Engineer: What surface does this nanobody cover on its target, a DUF2914 domain-containing protein from Gammaproteobacteria?

Target: MKISLSRFILFTTMAWCLVNTPAHAQDGIWDRDHIARGILTSGIEDREPVDDLGTETVHPGNAEWRVYFFTQVLQQNDMEIAHLWFHGGELVAEVALPIGSENWRTYSSKVIRPQDSGDWRVLVVNSEQEMLLEYNFYVAGSE

Starting nanobody: QVQLQESGGGLVQAGGSLRLSCAASGNISSLFLVGWYRQAPGKEREFVAAIERNGRTDYADSVKGRFTISRDNAKNTVYLQMNSLKPEDTAVYYCASAIHRYWGQGTQVTVSS

Predicted starting complex, target first:
């Protein structure tokens, strides 16, 4: 059955097919009561993400590439959150983000060099060290 | 407020084993992540291994299959079991936490050829 290849499953919008792609599954923690949106994006404009890169993206090539992780945070106004960026299992950045209200948009960014392809992860953790979001994504190397 | 102290370093011949310990002054199970890093003379500090509160482990490619990180909450300690040691593993080994990255003082590992 060639039509059930995992590449086809990754390119479909059917939720049933996405459940069968464990390398990029959205099975990480996502506390929807406290994180309304978590979006990997190529840029921020007017405090909103300009696009949604999803969980699979391709490095654009020879330039250093800045990506952003946008979070809309609910009911954490007495705390800070942190974005923890991992590449290949290594914690490569820890960004503390103050929360100014009960509905707060904030983001961090990371420069991804062409040699930094592979598995990436952003964890969102509050100052009580509770995990609010685990966002796994893959960066394919440029050709 | 958690403080970390490494121990278990020493001199060992190539092919040998050591177990490093990272003891916490506070409740280690409350730490989101504990990692091991190493720094050889004249080199930058590099990642070795990490363990998250949920038990997930990650390793640098250079140590996969030889090193094992583990946690014992009853003893309030994270371990790094190092097998099949090579002279290239010679370094000061540090444990560190996240969030609020705190570093221990380090423990010397020397692997003789």
């Amino acid at each position: 059955m060639k039509i059930s290849l995992s590449r086809f499953i990754l390119f479909t919008t059917m939720a049933w097919c996405l459940v069968n792609t464990p390398a990029h599954a959205q099975d990480g923690i996502w506390d929807r009561d406290h994180i309304a949106r978590g979006i990997l994006t190529s840029g921020i404009e007017d405090r909103e993400p300009v696009d949604d890169l999803g969980t699979e993206t391709v490095h654009p090539g020879n330039a250093e590439w800045r990506v952003y992780f946008f979070t809309q945070v609910l009911q954490q106004n007495d705390m800070e959150i942190a974005h923890l960026w991992f590449h290949g299992g290594e914690l490569v950045a820890e960004v503390a983000l103050p929360i100014g209200s009960e509905n707060w948009r904030t983001y961090s960014s990371k420069v991804i060099r062409p040699q930094d392809s592979g598995d990436w992860r952003v964890l969102v953790v509050n100052s009580e060290q509770e995990m609010l979001l685990e966002y796994n994504f893959y960066v394919a190397g440029s050709e | 407020q958690v403080q970390l102290q490494e121990s278990g370093g020493g001199l060992v011949q190539a092919g040998g084993s050591l177990r490093l310990s990272c003891a916490a002054s506070g409740n280690i199970s409350s730490l989101f992540l504990v990692g091991w890093y190493r720094q050889a003379p004249g080199k930058e500090r590099e990642f070795v291994a990490a363990i998250e509160r949920n038990g997930r482990t990650d390793y640098a490619d250079s140590v996969k299959g030889r090193f094992t990180i583990s946690r014992d909450n009853a003893k309030n300690t994270v371990y790094l079991q190092m097998n099949s040691l090579k002279p290239e593993d010679t370094a000061v080994y540090y444990c560190a936490s996240a969030i609020h990255r705190y570093w221990g003082q380090g423990t010397q590992v020397t692997v003789s050829s």

Analyst: It covers strands bearing the target's hydrophobic L84, F86, L123 and V125, the charged E94, R121 and E134, and loops around G89 and Q129. Numbering is sequential along each chain, not by antibody convention. Every structure and binding outcome here is a computed prediction, not a measurement.

Engineer: With that nanobody as the template, how do E52F, R56F and I99M together alter the interaction?

Analyst: The predicted interaction is diminished. In the binder's CDR2, E52 and R56 form salt bridges with the target's R121 and E134 respectively, which phenylalanine cannot do. The design has no reliable pose, so the cause is uncertain.

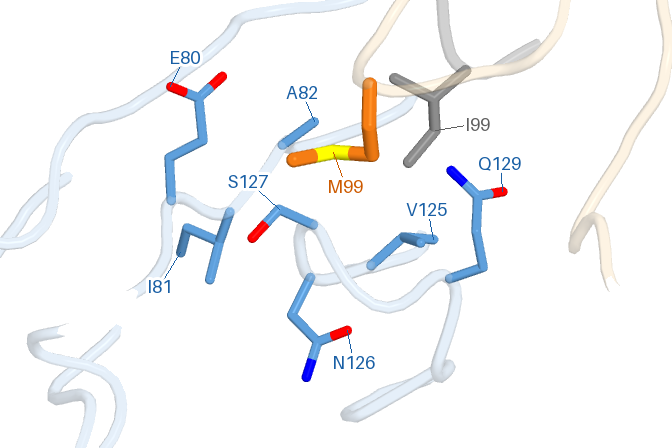
I99M near the target's A82, V125 and N126, with the old side chain gray, the new one orange and target residues blue. In every panel, a dashed line is a polar contact in that particular model; some don't hold up in repeat predictions, and the text doesn't count them.

Engineer: I need a binder at least as good as the template. Does S30R with I99T clear that bar?

Analyst: No, it is predicted to fall far short. S30 in CDR1 only grazes the target's Q129, while I99 in CDR3 rests against E94 and V125. Smaller, polar threonine may weaken that packing, but the new placement is unresolved.

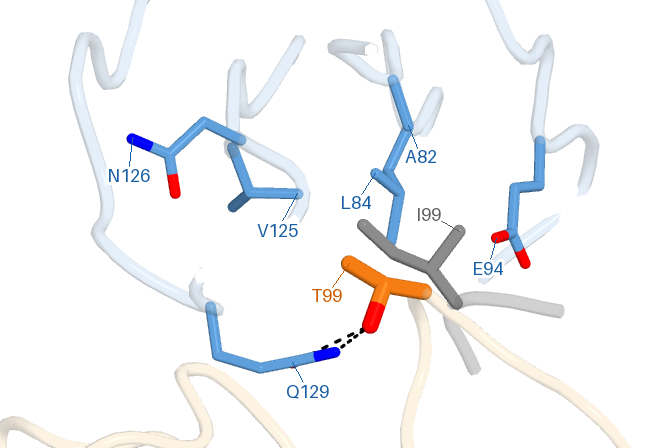
I99T near the target's E94 and V125.

Engineer: Imagine changing only L31Q and R53Y. How would affinity compare?

Analyst: Predicted affinity is far lower, with no dependable pose. The binder's L31 brushes the target's Q129, and R53 hydrogen-bonds to that residue's backbone. Tyrosine may not reproduce the bond.

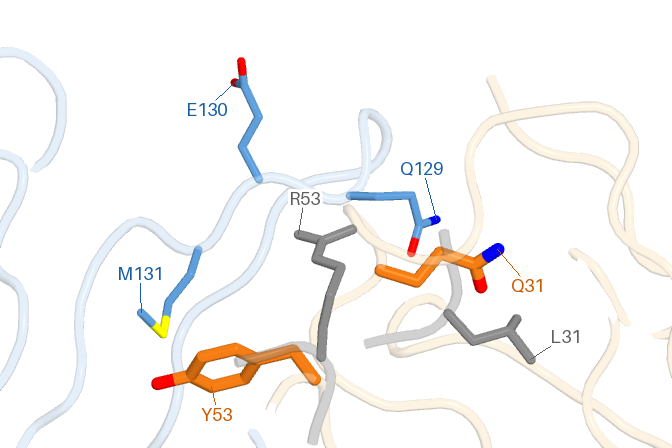
R53Y and L31Q near the target's Q129, E130 and M131.

Engineer: Stronger or weaker with D58Y and H100K?

Analyst: Far stronger in the prediction, and this becomes the template. D58 in CDR2 meets only the target's G89; tyrosine adds packing against F86 and a hydrogen bond to R121, plausibly suiting both with its ring and hydroxyl. K100, like the histidine, skims E94. The binder's I99 gains a backbone hydrogen bond to E94, while E52 loses its salt bridge. Neither substitution is tested alone.

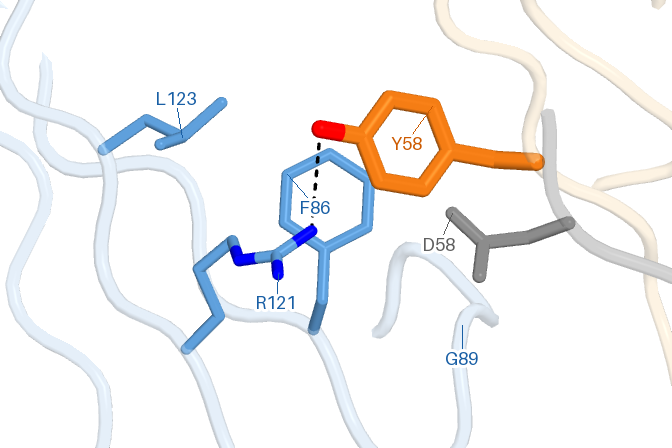
D58Y near the target's F86, G89 and R121.

Engineer: What do L33I and R101K do to the interaction?

Analyst: They greatly diminish it in the model, leaving no trustworthy pose. The binder's L33 lightly touches the target's L84 and F86, and R101 has no steady partner, so the contacts don't explain it.

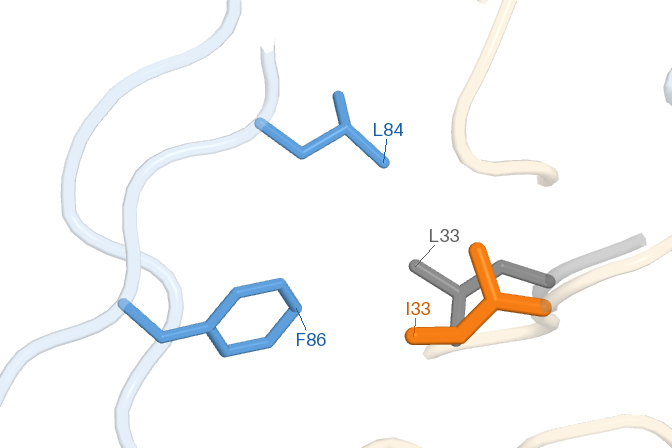
L33I near the target's L84 and F86.

Engineer: Does a design with R53H, Y58F and I99L at least match the template?

Analyst: No, its predicted binding is far worse and its pose uncertain. Phenylalanine lacks Y58's hydroxyl for the target's R121, histidine may not reach Q129's backbone, and leucine reshapes the side chain lying against A82, V125 and N126. Any could contribute.

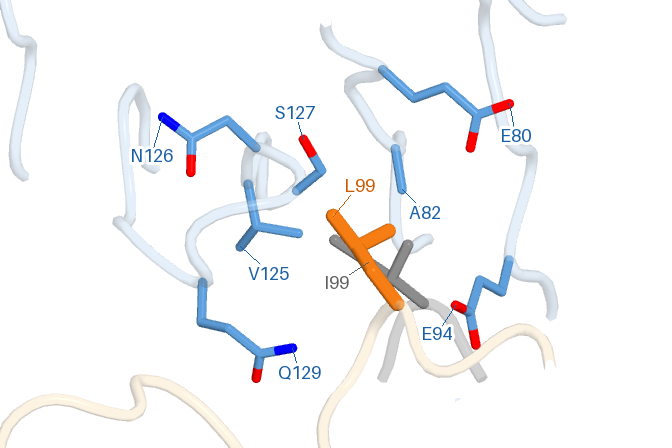
I99L near the target's A82, V125 and N126.

Engineer: Suppose the template carries S30G, R56E and I99M. What happens to affinity?

Analyst: Predicted affinity is comparable, so the template stays. The binder's R56 pairs with the target's E134 but sits near the like-charged R121; glutamate reverses that arrangement, perhaps an even trade. Methionine extends position 99's contacts to E80, I81 and S127, G30 still grazes Q129, and A98 gains a backbone hydrogen bond to Q129. More contacts bring no net gain.

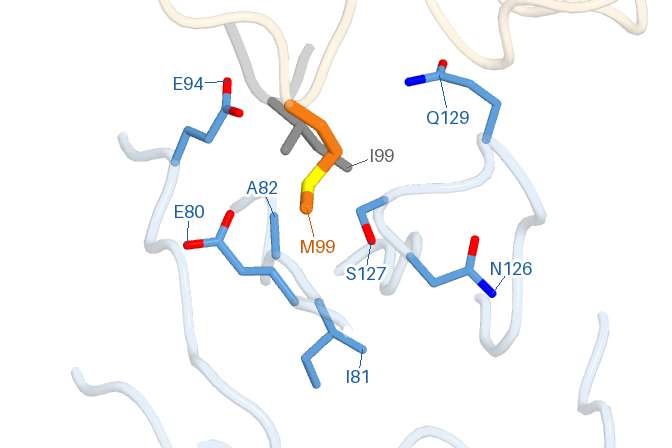
I99M near the target's E80, I81, A82 and S127.

Engineer: S30F, Y58N and R101Y: stronger or weaker?

Analyst: Much weaker, as predicted, with no settled placement. Asparagine removes the ring that meets the target's F86, a plausible cost, though the other substitutions also put aromatic rings at positions with little contact.

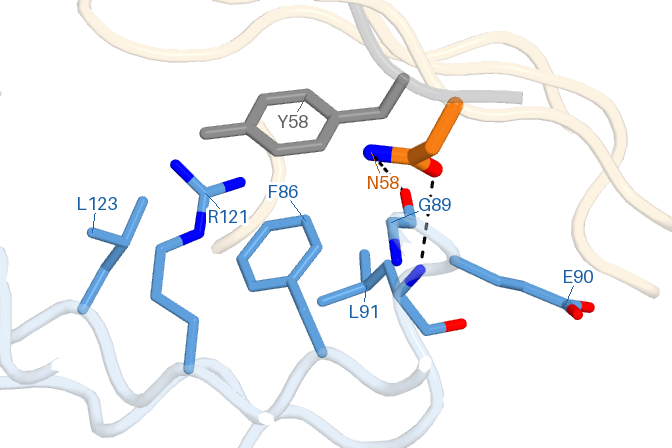
Y58N near the target's F86, G89 and R121.

Engineer: How do F32L and N54G affect the interaction?

Analyst: The modelled interaction is enhanced, and both enter the template. In CDR1, leucine keeps F32's contacts with the target's V125, Q129 and M131 and its backbone hydrogen bond to Q129, exchanging L123 for E130. Position 54 makes no lasting contact either way. Leucine may fit better, or glycine may ease the CDR2 turn.

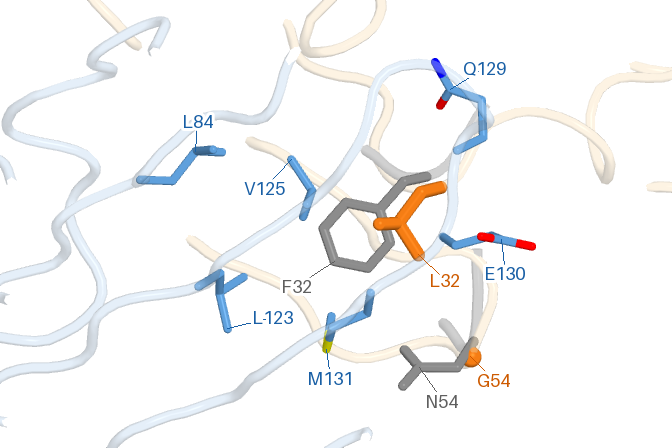
F32L and N54G, with the target's V125, Q129, E130 and M131.

Engineer: Does L31K with Y59W meet the template's standard?

Analyst: No, it is predicted to miss widely and lacks a credible pose. The binder's L31 now lies against the target's Q129, where lysine may fit poorly. Y59 bonds to G89 backbone to backbone, which tryptophan could in principle preserve.

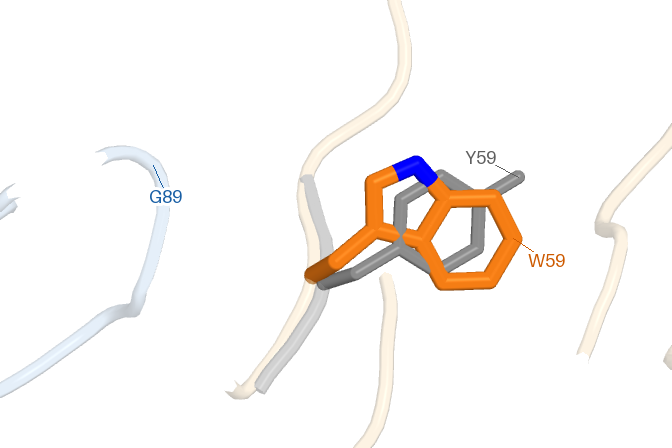
Y59W, overlaid on the earlier design's pose, near the target's G89.

Engineer: Picture the template with R56H and R101H. How does affinity compare?

Analyst: Predicted affinity is lower. H56 hydrogen-bonds to the target's R121 but gives up the salt bridge to E134, and H101 loses the one R101 now makes with E94. The binder's L32 also leaves E130. The lost charge pairs probably outweigh the gains, including an A98 backbone bond to Q129.

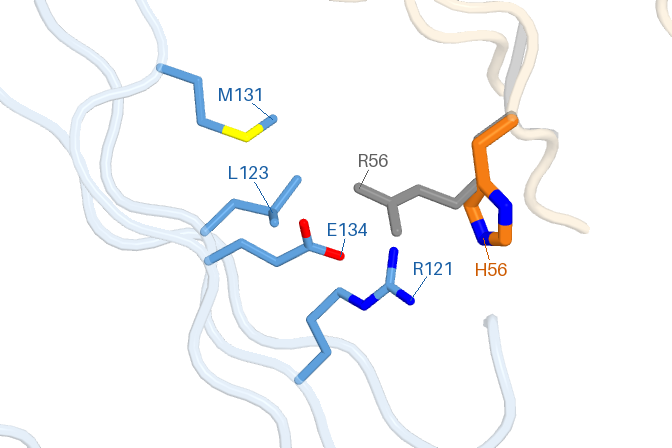
R56H near the target's R121 and E134.

Engineer: Is binding stronger or weaker with E52L, R56W and R101Y?

Analyst: Far weaker by prediction, without a reliable pose. The binder's E52 only brushes the target's L123 and M131, but aromatic replacements for the arginines cannot form salt bridges with E134 and E94, a likely cost.

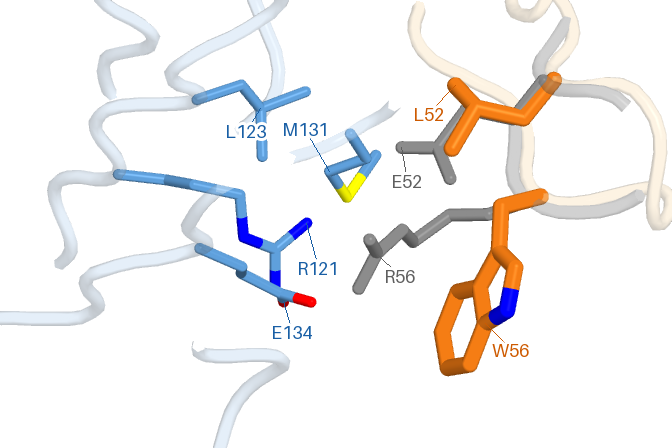
R56W and E52L, overlaid on the earlier design's pose, near the target's R121, L123 and E134.

Engineer: How do Y58L and I99L change the interaction?

Analyst: It is sharply diminished in the model, and the pose is unresolved. L58 offers neither a ring for the target's F86 nor a hydroxyl for R121. L99 shifts the branch point of a side chain touching V125, N126 and S127, which may also matter.

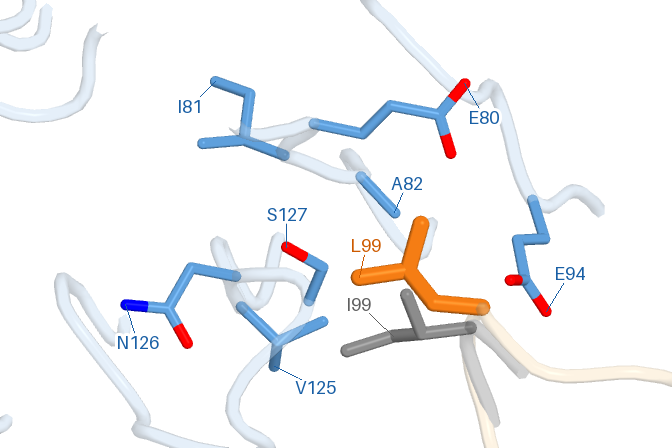
I99L near the target's V125, N126 and S127.

Engineer: Is R56K with Y59W at least as good as the template?

Analyst: No, it is predicted to fall short. K56 keeps the salt bridge to the target's E134, and W59 keeps the backbone bond to G89. The losses lie elsewhere: the binder's L32 leaves E130, and framework K64 loses its hydrogen bond to G88's backbone, suggesting a shifted fit.

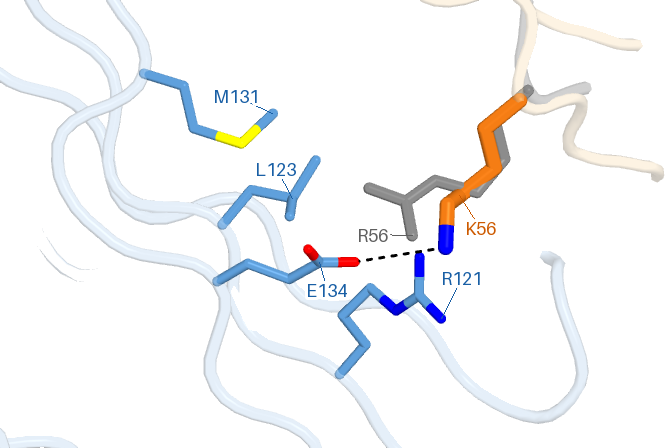
R56K near the target's R121 and E134.

Engineer: What affinity would you expect with Y58F, I99T and K100N?

Analyst: Far lower predicted affinity, with no convincing placement. The hydroxyl that bonds to the target's R121 goes again, threonine offers V125 less hydrophobic surface, and asparagine replaces a lysine grazing S127. Their effects can't be separated.

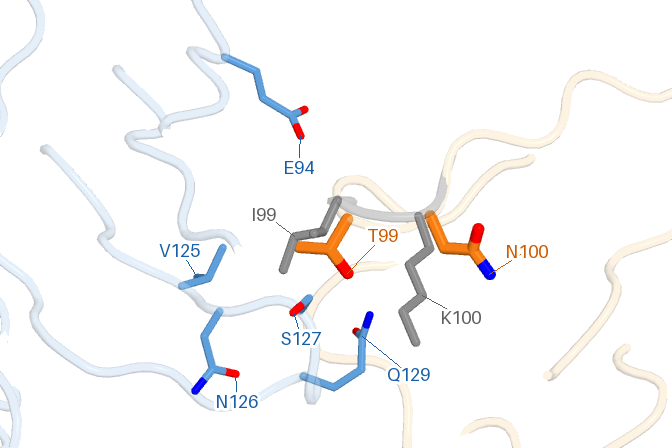
I99T and K100N, overlaid on the earlier design's pose, near the target's V125 and S127.

Engineer: Stronger or weaker for I28L, L33I and A98L?

Analyst: Stronger, the model predicts, and all enter the template. A98 in CDR3 scarcely reaches the target, whereas leucine settles against its L84 and L91, plausibly covering exposed hydrophobic surface. L28 has no stable contact, and I33 touches only lightly, so L33I is tolerated in this combination. The binder's L31 loses contact with Q129; I99 gains it, but loses N126 and the backbone bond to E94.

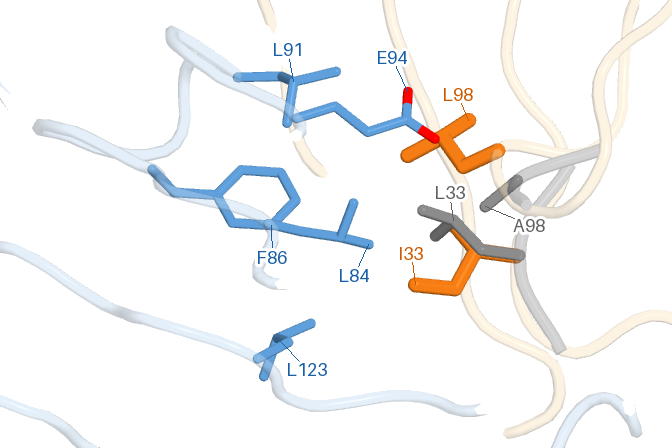
A98L and L33I near the target's L84, L91 and L123.

Engineer: What is the effect of R56N and L98H on the interaction?

Analyst: The computed interaction is greatly diminished, with no dependable pose. Histidine brings polarity to the target's L84 and L91, and asparagine lacks the charge to pair with E134. Either may be responsible.

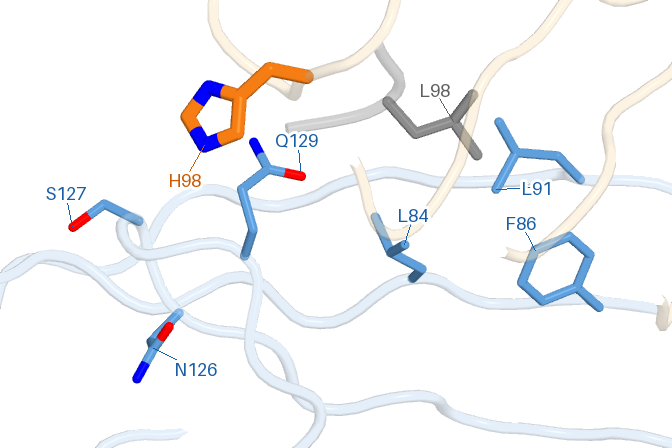
L98H, overlaid on the earlier design's pose, near the target's L84 and L91.

Engineer: Does E52Y with S97N clear the template's bar?

Analyst: No, it is predicted to fall far below, and its placement is uncertain. The binder's E52 skims the target's L123 and M131, and S97 skims Q129. Larger side chains might crowd the interface, but such light contacts explain little.

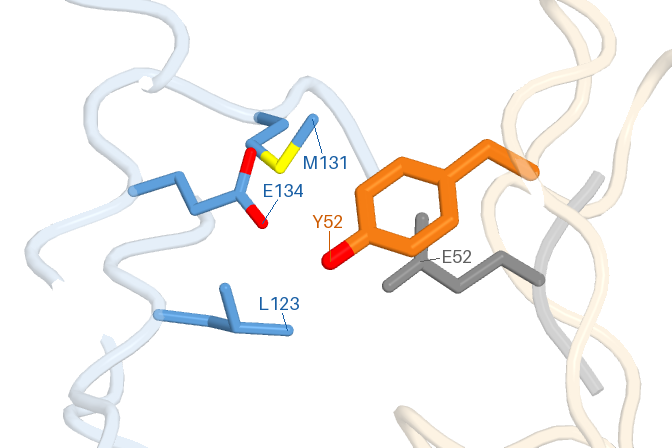
E52Y near the target's L123, M131 and E134.

Engineer: Which design is best overall?

Analyst: The template carrying I28L, F32L, L33I, N54G, D58Y, A98L and H100K. It has a confidently modelled interface and far better predicted binding than the start.

Final nanobody: QVQLQESGGGLVQAGGSLRLSCAASGNLSSLLIVGWYRQAPGKEREFVAAIERGGRTYYADSVKGRFTISRDNAKNTVYLQMNSLKPEDTAVYYCASLIKRYWGQGTQVTVSS

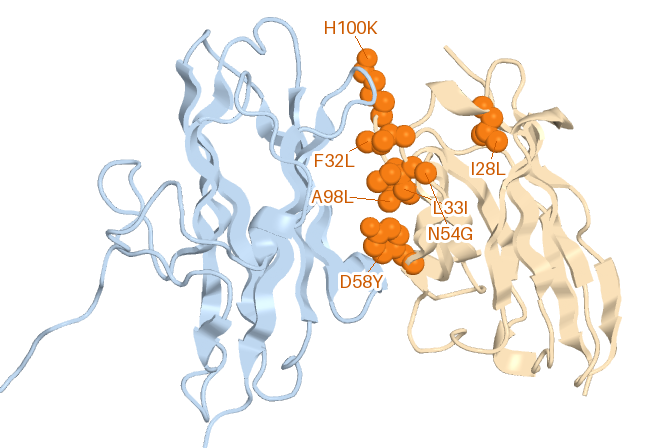
The final complex, with the target pale blue, the binder pale orange and the side chains that differ from the start as orange spheres.

Engineer: So what does this target want from a binder?

Analyst: The predictions favor tyrosine at binder position 58, reaching the target's F86 and R121, and aliphatic side chains over its hydrophobic surface: L32 against V125 and M131, L98 against L84 and L91, and I99 against V125. Around these, R56 and R101 pair with the target's E134 and E94, R53 and L32 hydrogen-bond to Q129, and the binder's Y59, D61 and K64 hold the G88 to E90 stretch through bonds involving backbone atoms.

They disfavor replacing Y58, polar residues at 98 or 99, uncharged residues at 56, and hydrophobic replacements for E52, although R56E and I99M are tolerated alongside S30G. Because substitutions always come in groups, each preference is an inference.